The target was a 2-oxoacid:acceptor oxidoreductase family protein from Bilophila wadsworthia.

Target sequence: MKQYQIIIAGSGGQGIIVMGQMLARAALLEGRNAAQTQSYGIAQRGGFCAAEVITDEDEILFQQVERPDTVVVLGREAAERFACTPAPVIYDSDIIPFAGGGWIGLPLSTLATRAGNARASNAAGTGALVALTGMVRLESFLQALDGFKGAVREANIKAAQAGYAALMDLFHEGAPHGH

Starting minibinder sequence: MEEKLERLREFVRIVARILFKDDPEAYELIMDVVDNEEFFKKFAELKKENNEKPADLEKFAEYLKEEKKEKQ

Predicted structure:
Amino acid sequence: MKQYQIIIAGSGGQGIIVMGQMLARAALLEGRNAAQTQSYGIAQRGGFCAAEVITDEDEILFQQVERPDTVVVLGREAAERFACTPAPVIYDSDIIPFAGGGWIGLPLSTLATRAGNARASNAAGTGALVALTGMVRLESFLQALDGFKGAVREANIKAAQAGYAALMDLFHEGAPHGH
Amino acid sequence: MEEKLERLREFVRIVARILFKDDPEAYELIMDVVDNEEFFKKFAELKKENNEKPADLEKFAEYLKEEKKEKQ
Repeated sequence: MKQYQIIIAGSGGQGIIVMGQMLARAALLEGRNAAQTQSYGIAQRGGFCAAEVITDEDEILFQQVERPDTVVVLGREAAERFACTPAPVIYDSDIIPFAGGGWIGLPLSTLATRAGNARASNAAGTGALVALTGMVRLESFLQALDGFKGAVREANIKAAQAGYAALMDLFHEGAPHGH
Repeated sequence: MEEKLERLREFVRIVARILFKDDPEAYELIMDVVDNEEFFKKFAELKKENNEKPADLEKFAEYLKEEKKEKQ
């Protein structure tokens, strides 16, 4: 696959834009082209916020995501904004109690809390995105997360690993036990 | 057990939509496996035994393309 278009969506204060920057940096570490843009809702403080990330082996001519391959949804307002999307969605099932077909629920807030910071659900959701799409290697995403400091860095790395593993567990779940 | 396999089937359809958005031949070959009960059961077993990732469907699609050419 040569181009990926993704959206990470939530609310202001959830580190959405910075997490999009880390994903774009991971692609750059792998020698790919990346562009990251952002969008905000009309509401002030705490309103809708999204990072739009495009990665490509070739030049990126249009930097805004119009047809996302995957969306990560971290809150109820983001869930409402993407309710009718045809794109696959990874969402935080700890916050969003019900979603229709094509949506993949993971307990991102629980995973973040276990990782040491409840605010790291953005990293957990993005780690799951990496597992689902393979747009970058997990190792490159974890290397990009080294840009955070102290305990926040450690929690983001652990949360990303946990989100990745939770997605992988879903992928393996239906397999019969072989010998 | 059948319910878990059906959840996996739906999940693989999602992954195939992502990976093969620009490759309808690959998408259809994967769907032929997904929609065949015996083939999908074998696929599911091998995927777990090999600790495969969702993105490894790209390699599987290439295998299926080669198999189709050999039958022609």

All structures and changes in binding described here were computed, and none was measured.

## Candidate 1: positions 21, 51 and 53

With glutamine in place of the binder's Lys21, proline in place of Asn51 and arginine in place of Lys53, predicted affinity fell sharply. All three positions lay in loops. In the starting design, Lys21 formed a salt bridge with target Asp69 and a hydrogen bond to the backbone of target Gln3, Asn51 grazed target His172, and Lys53 rested on target Met168.

The candidate could not be placed reliably on the target, so its contacts were unknown. Glutamine cannot form a salt bridge and proline restricts the backbone, but no single mutation could be blamed. The starting design remained the parent.

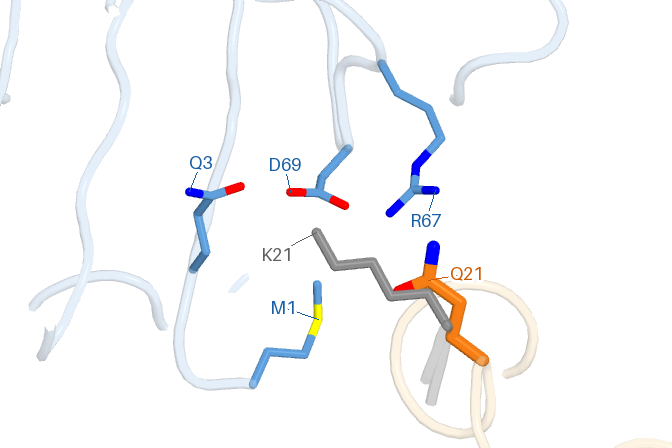
Glutamine (orange) in place of Lys21 (gray), with target Met1, Gln3, Arg67 and Asp69 in blue. Dashes in these pictures mark polar contacts in a single prediction; some don't hold up in repeat predictions, and the text doesn't count them.

## Candidate 2: position 11

Leucine in place of Phe11, in the binder's first helix, was strongly favored by the calculation. The phenylalanine had packed against a hydrophobic patch of target Ile104, Leu132, Leu167 and Phe171. Leucine kept the contact with Phe171 and reached target Leu170, giving up the rest.

Broader contact was therefore no guide to the outcome. Perhaps the smaller side chain let the helix settle more comfortably than a rigid ring had. This candidate became the parent.

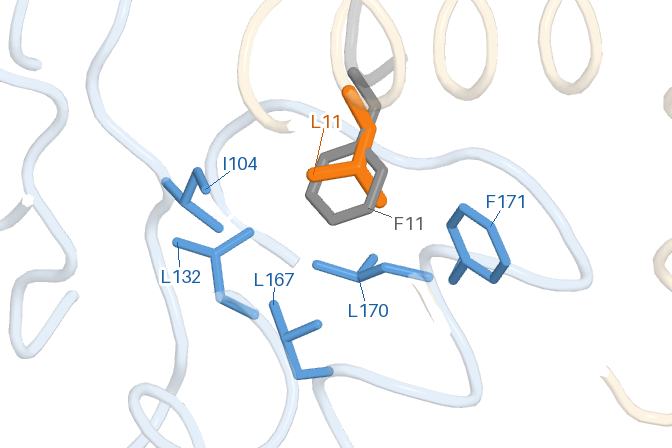
Leucine in place of Phe11, with target Ile104, Leu132, Leu167, Leu170 and Phe171.

## Candidate 3: position 44

A candidate with leucine in place of Ala44, in the third helix, came out behind in the prediction. In the parent, the alanine had no lasting contact with the target, whereas leucine reached target Pro176. That residue lay in the target's terminal loop, which may have been too mobile to reward the contact by itself. The parent kept its alanine.

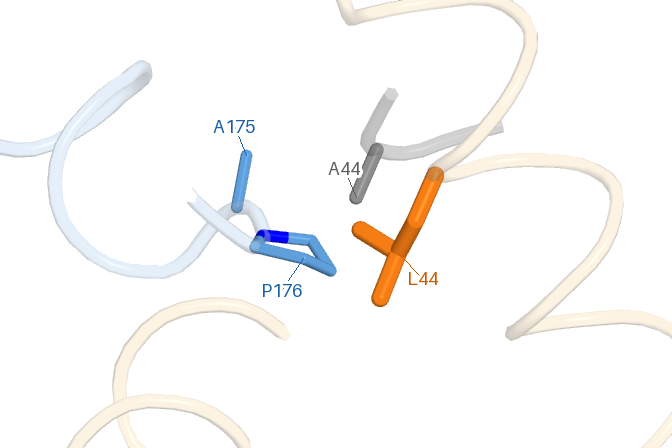
Leucine in place of Ala44, with target Ala175 and Pro176.

## Candidate 4: position 15

Predicted affinity fell with leucine in place of Val15, in the first helix. Valine had only brushed target Leu132, and leucine packed against it. Closer hydrophobic contact often helps, but here the longer side chain may have disturbed the fit of its neighbors. Valine stayed.

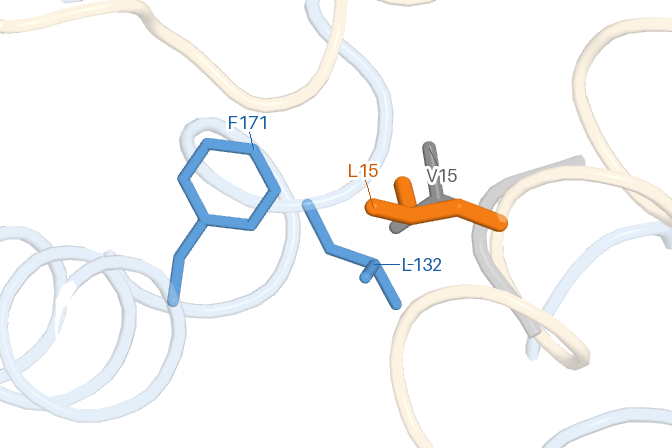
Leucine in place of Val15, with target Leu132 and Phe171.

## Candidate 5: positions 15, 19 and 28

Leucine in place of Val15, glutamine in place of Leu19 and lysine in place of Glu28 together came out far behind in the prediction. Leu15 lay against target Leu132 and Phe171. Further along the first helix, Leu19 had grazed target Met1 and Thr133, while Gln19 grazed only Met1. Position 28, in the second helix, stayed clear of the target either way.

Elsewhere, binder Pro54 left target Leu132, and binder Glu58 lost its hydrogen bond to the backbone of target Met1. The loss in predicted affinity exceeded that from Leu15 alone, suggesting a further cost from one or both added mutations. None was kept.

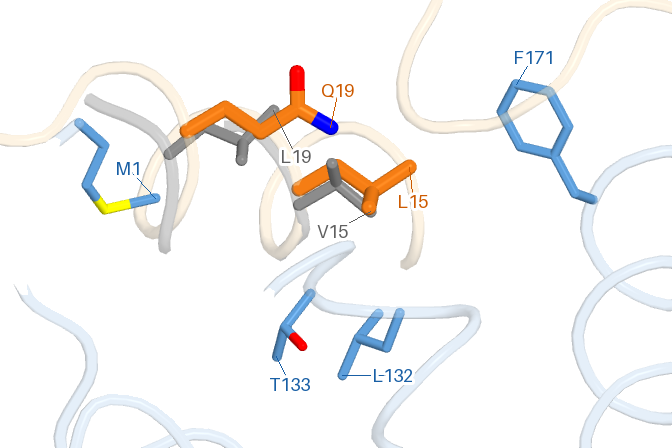
Leucine in place of Val15 and glutamine in place of Leu19, with target Met1, Leu132, Thr133 and Phe171.

## Candidate 6: position 10

Glutamine in place of Glu10 left predicted affinity essentially unchanged. This first-helix glutamate had skimmed target Gly101 and Gly102, and glutamine made no persistent contact. With no salt bridge to lose, the charge apparently mattered little. The parent was retained.

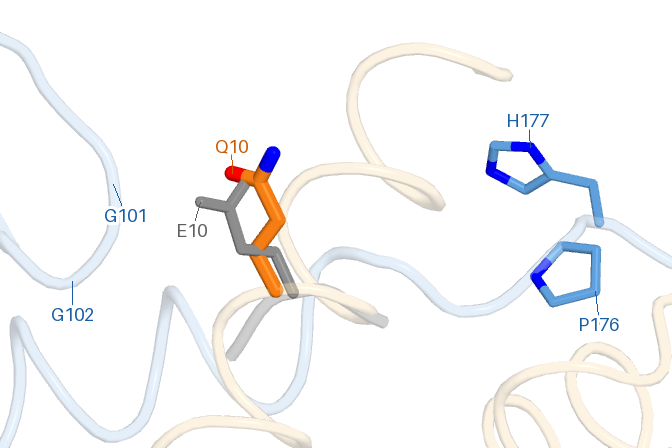
Glutamine in place of Glu10, with target Gly101, Gly102, Pro176 and His177.

## Candidate 7: positions 19, 44 and 45

The calculation heavily disfavored glutamine in place of Leu19 combined with leucine in place of Ala44 and methionine in place of Glu45. Position 19 lost its light contact with target Met1 and Thr133. In the third helix, neither Leu44 nor Met45 engaged the target steadily, just as their predecessors had not.

Binder Pro54 again parted from target Leu132, and binder Glu58 from target Met1. Candidate 5 had shown the same losses and shared only Gln19, which cast suspicion on that polar substitution without isolating it. The parent stood.

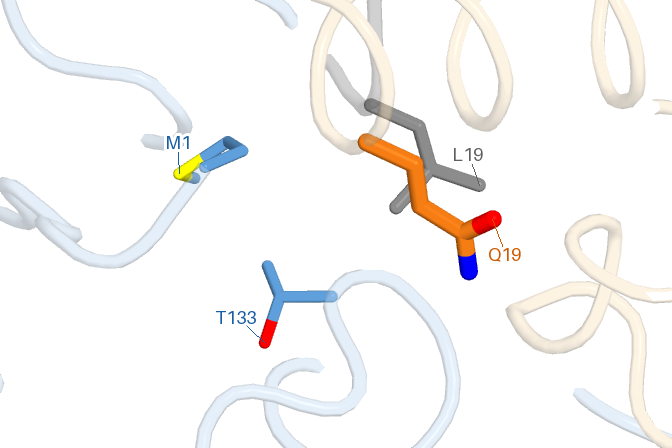
Glutamine in place of Leu19, with target Met1 and Thr133.

## Candidate 8: position 7

Lysine in place of Arg7, in the first helix, came out level with the parent in the prediction. Arginine had formed a salt bridge with target Glu173 in the starting design, but in this parent it merely brushed target Pro176 and His179. Lysine kept the positive charge and held no regular contact, so little was probably at stake. Arginine remained.

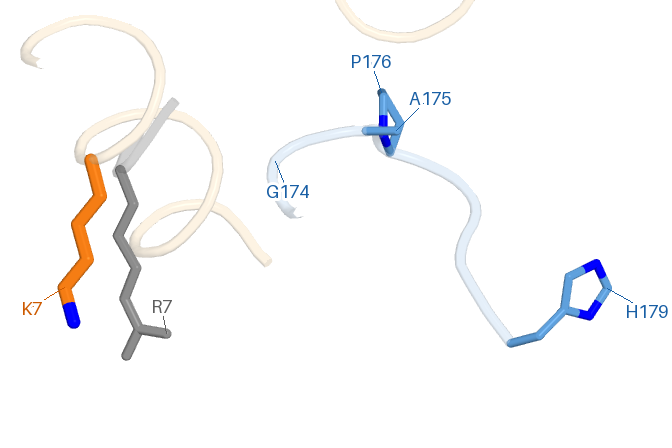
Lysine in place of Arg7, with target Gly174, Ala175, Pro176 and His179.

## Candidate 9: position 47

Tyrosine in place of Lys47, in the third helix, was disfavored by the calculation. Lysine had packed against target Phe171, which tyrosine hardly reached. New contacts from binder Val15 to target Phe171 and from binder Ala44 to target Ala175 did not make up the difference. A flexible chain may have followed the face of Phe171 more easily than a second ring could. The mutation was dropped.

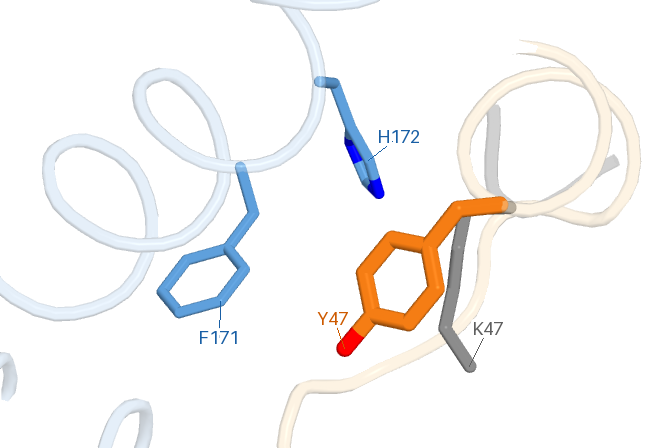
Tyrosine in place of Lys47, with target Phe171 and His172.

## Candidate 10: position 52

Predicted affinity held steady with asparagine in place of Glu52. Both versions of this loop residue made a backbone hydrogen bond with target His172. A bond made through the main chain can survive a change of side chain, which probably explained the tolerance. The parent was unchanged.

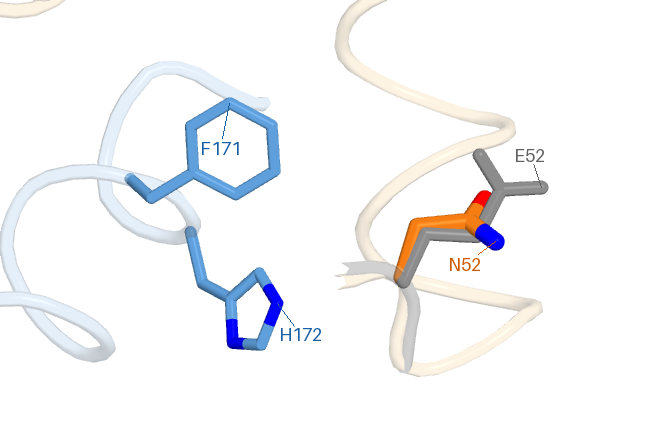
Asparagine in place of Glu52, with target Phe171 and His172.

## Candidate 11: positions 8, 44 and 45

With alanine in place of Leu8, leucine in place of Ala44 and methionine in place of Glu45, predicted affinity rose. Ala8, in the first helix, still touched target Phe171. Positions 44 and 45 had been disengaged, but now Leu44 packed against target Phe171, Gly174 and Ala175, and Met45 against target Pro176.

The first helix also changed its contacts. Binder Arg7, Val12 and Val15 gained packing with target Leu170, Phe171 and Leu132, respectively, while binder Ile14 left target Gly102 and Ile104, and binder Ile18 left target Pro88.

Leu44 had been disfavored alone and in candidate 7, both times with Leu8 present. Shrinking position 8 may have made room for it beside Phe171, although Ala8 was never tested separately. All three mutations passed into the new parent.

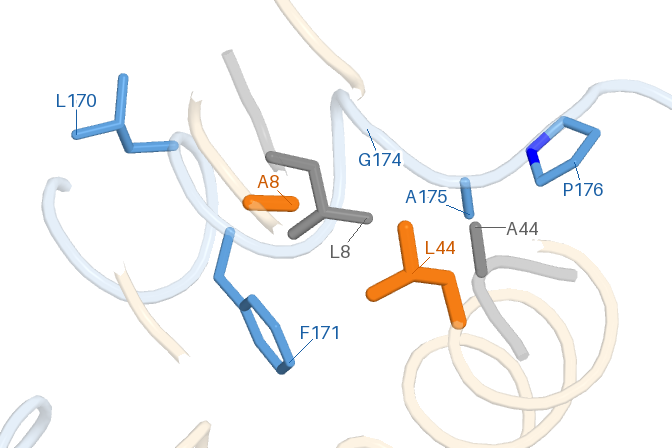
Alanine in place of Leu8 and leucine in place of Ala44, with target Leu170, Phe171, Gly174, Ala175 and Pro176.

## Candidate 12: positions 19, 39 and 47

Glutamine in place of Leu19, leucine in place of Phe39 and methionine in place of Lys47 put the candidate behind its parent in the prediction. Leu19 had now been packed against target Met1, whereas Gln19 only skimmed Met1 and target Thr133. Position 39, in the third helix, was away from the target in both designs, and Met47 preserved the packing on target Phe171.

Weaker hydrophobic contact at position 19 was a plausible cause, though the other mutations could have contributed. None was carried forward.

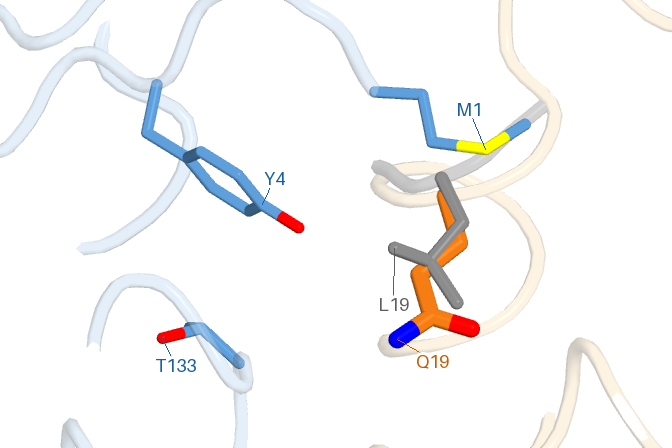
Glutamine in place of Leu19, with target Met1, Tyr4 and Thr133.

## Candidate 13: positions 15, 47 and 52

A steep fall in predicted affinity followed leucine in place of Val15, methionine in place of Lys47 and alanine in place of Glu52. Each position kept its contact, with target Leu132, Phe171 and His172, respectively.

The differences lay elsewhere. Binder Ala8 and Leu44 both lost target Phe171, and binder Ile18 lost target Tyr4. A restored salt bridge from binder Arg7 to target Glu173, and the return of binder Ile14 to target Gly102 and Ile104, did not compensate. The parent was kept.

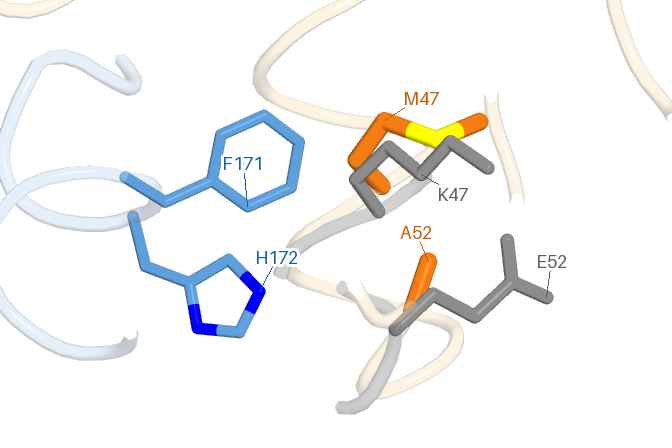
Alanine in place of Glu52 and methionine in place of Lys47, with target Phe171 and His172.

## Candidate 14: position 15

Leucine in place of Val15, alone on the current parent, was strongly disfavored by the calculation. Both side chains packed against target Leu132, but binder Ala8 and Leu44 again came away from target Phe171. Binder Lys53 also lost target Ala131, while binder Pro54 gained target Met168.

This mutation was thus enough to reproduce the losses at Phe171 seen in candidate 13. Its extra bulk probably shifted the binder out of a close fit. Valine was retained.

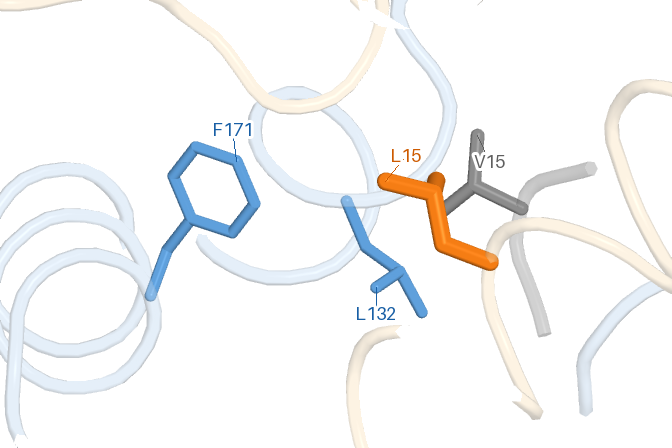
Leucine in place of Val15, with target Leu132 and Phe171.

## Candidate 15: position 51

Histidine in place of Asn51 lowered predicted affinity. Both loop residues made only glancing contact with target Met168 and His172, so the contacts did not explain the result. The mutation was not kept.

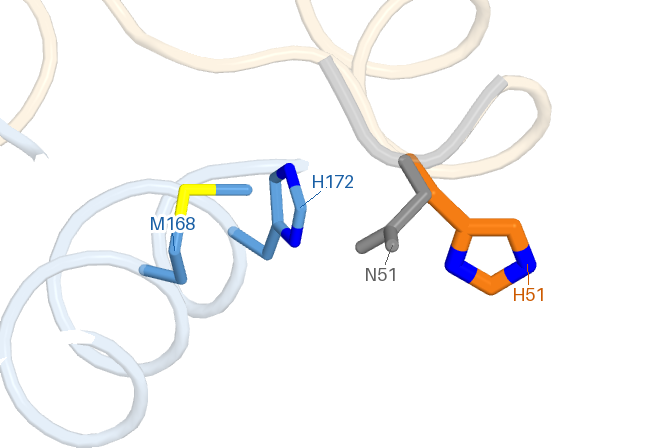
Histidine in place of Asn51, with target Met168 and His172.

## The final design

Candidate 11 was the best overall, with a confidently modelled interface and predicted affinity far above that of the start. It carried alanine in place of Leu8, leucine in place of Phe11, leucine in place of Ala44 and methionine in place of Glu45.

Final sequence: MEEKLERARELVRIVARILFKDDPEAYELIMDVVDNEEFFKKFLMLKKENNEKPADLEKFAEYLKEEKKEKQ

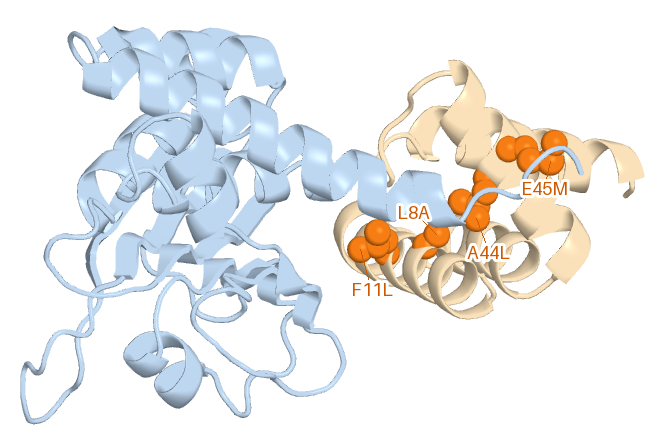
The final complex, with the target in pale blue, the binder in pale orange and the mutated side chains as orange spheres.

The predictions favored a binder that surrounded target Phe171 with well-fitted, mostly aliphatic side chains: Ala8, Leu11, Val12, Leu44, the long chain of Lys47, and Pro54. Leucine was preferred to phenylalanine at position 11. Small Ala8 and hydrophobic Leu44 and Met45 were favored as a set, the last two covering target Gly174 to Pro176.

Beside this core, the favored design held compact Val15 against target Leu132 and hydrophobic Leu19 against target Met1. It kept positively charged Lys21 opposite target Asp69, along with hydrogen bonds from binder Glu52 to target His172 and from binder Glu58 to target Met1, though none of these polar contacts was removed in isolation. Conservative changes at binder positions 7, 10 and 52 made little predicted difference.

The calculations argued against leucine at binder position 15, tyrosine at 47, histidine at 51 and leucine at 44 on its own, and less directly against glutamine at 19. Overall, they favored a close fit around target Phe171 over added bulk.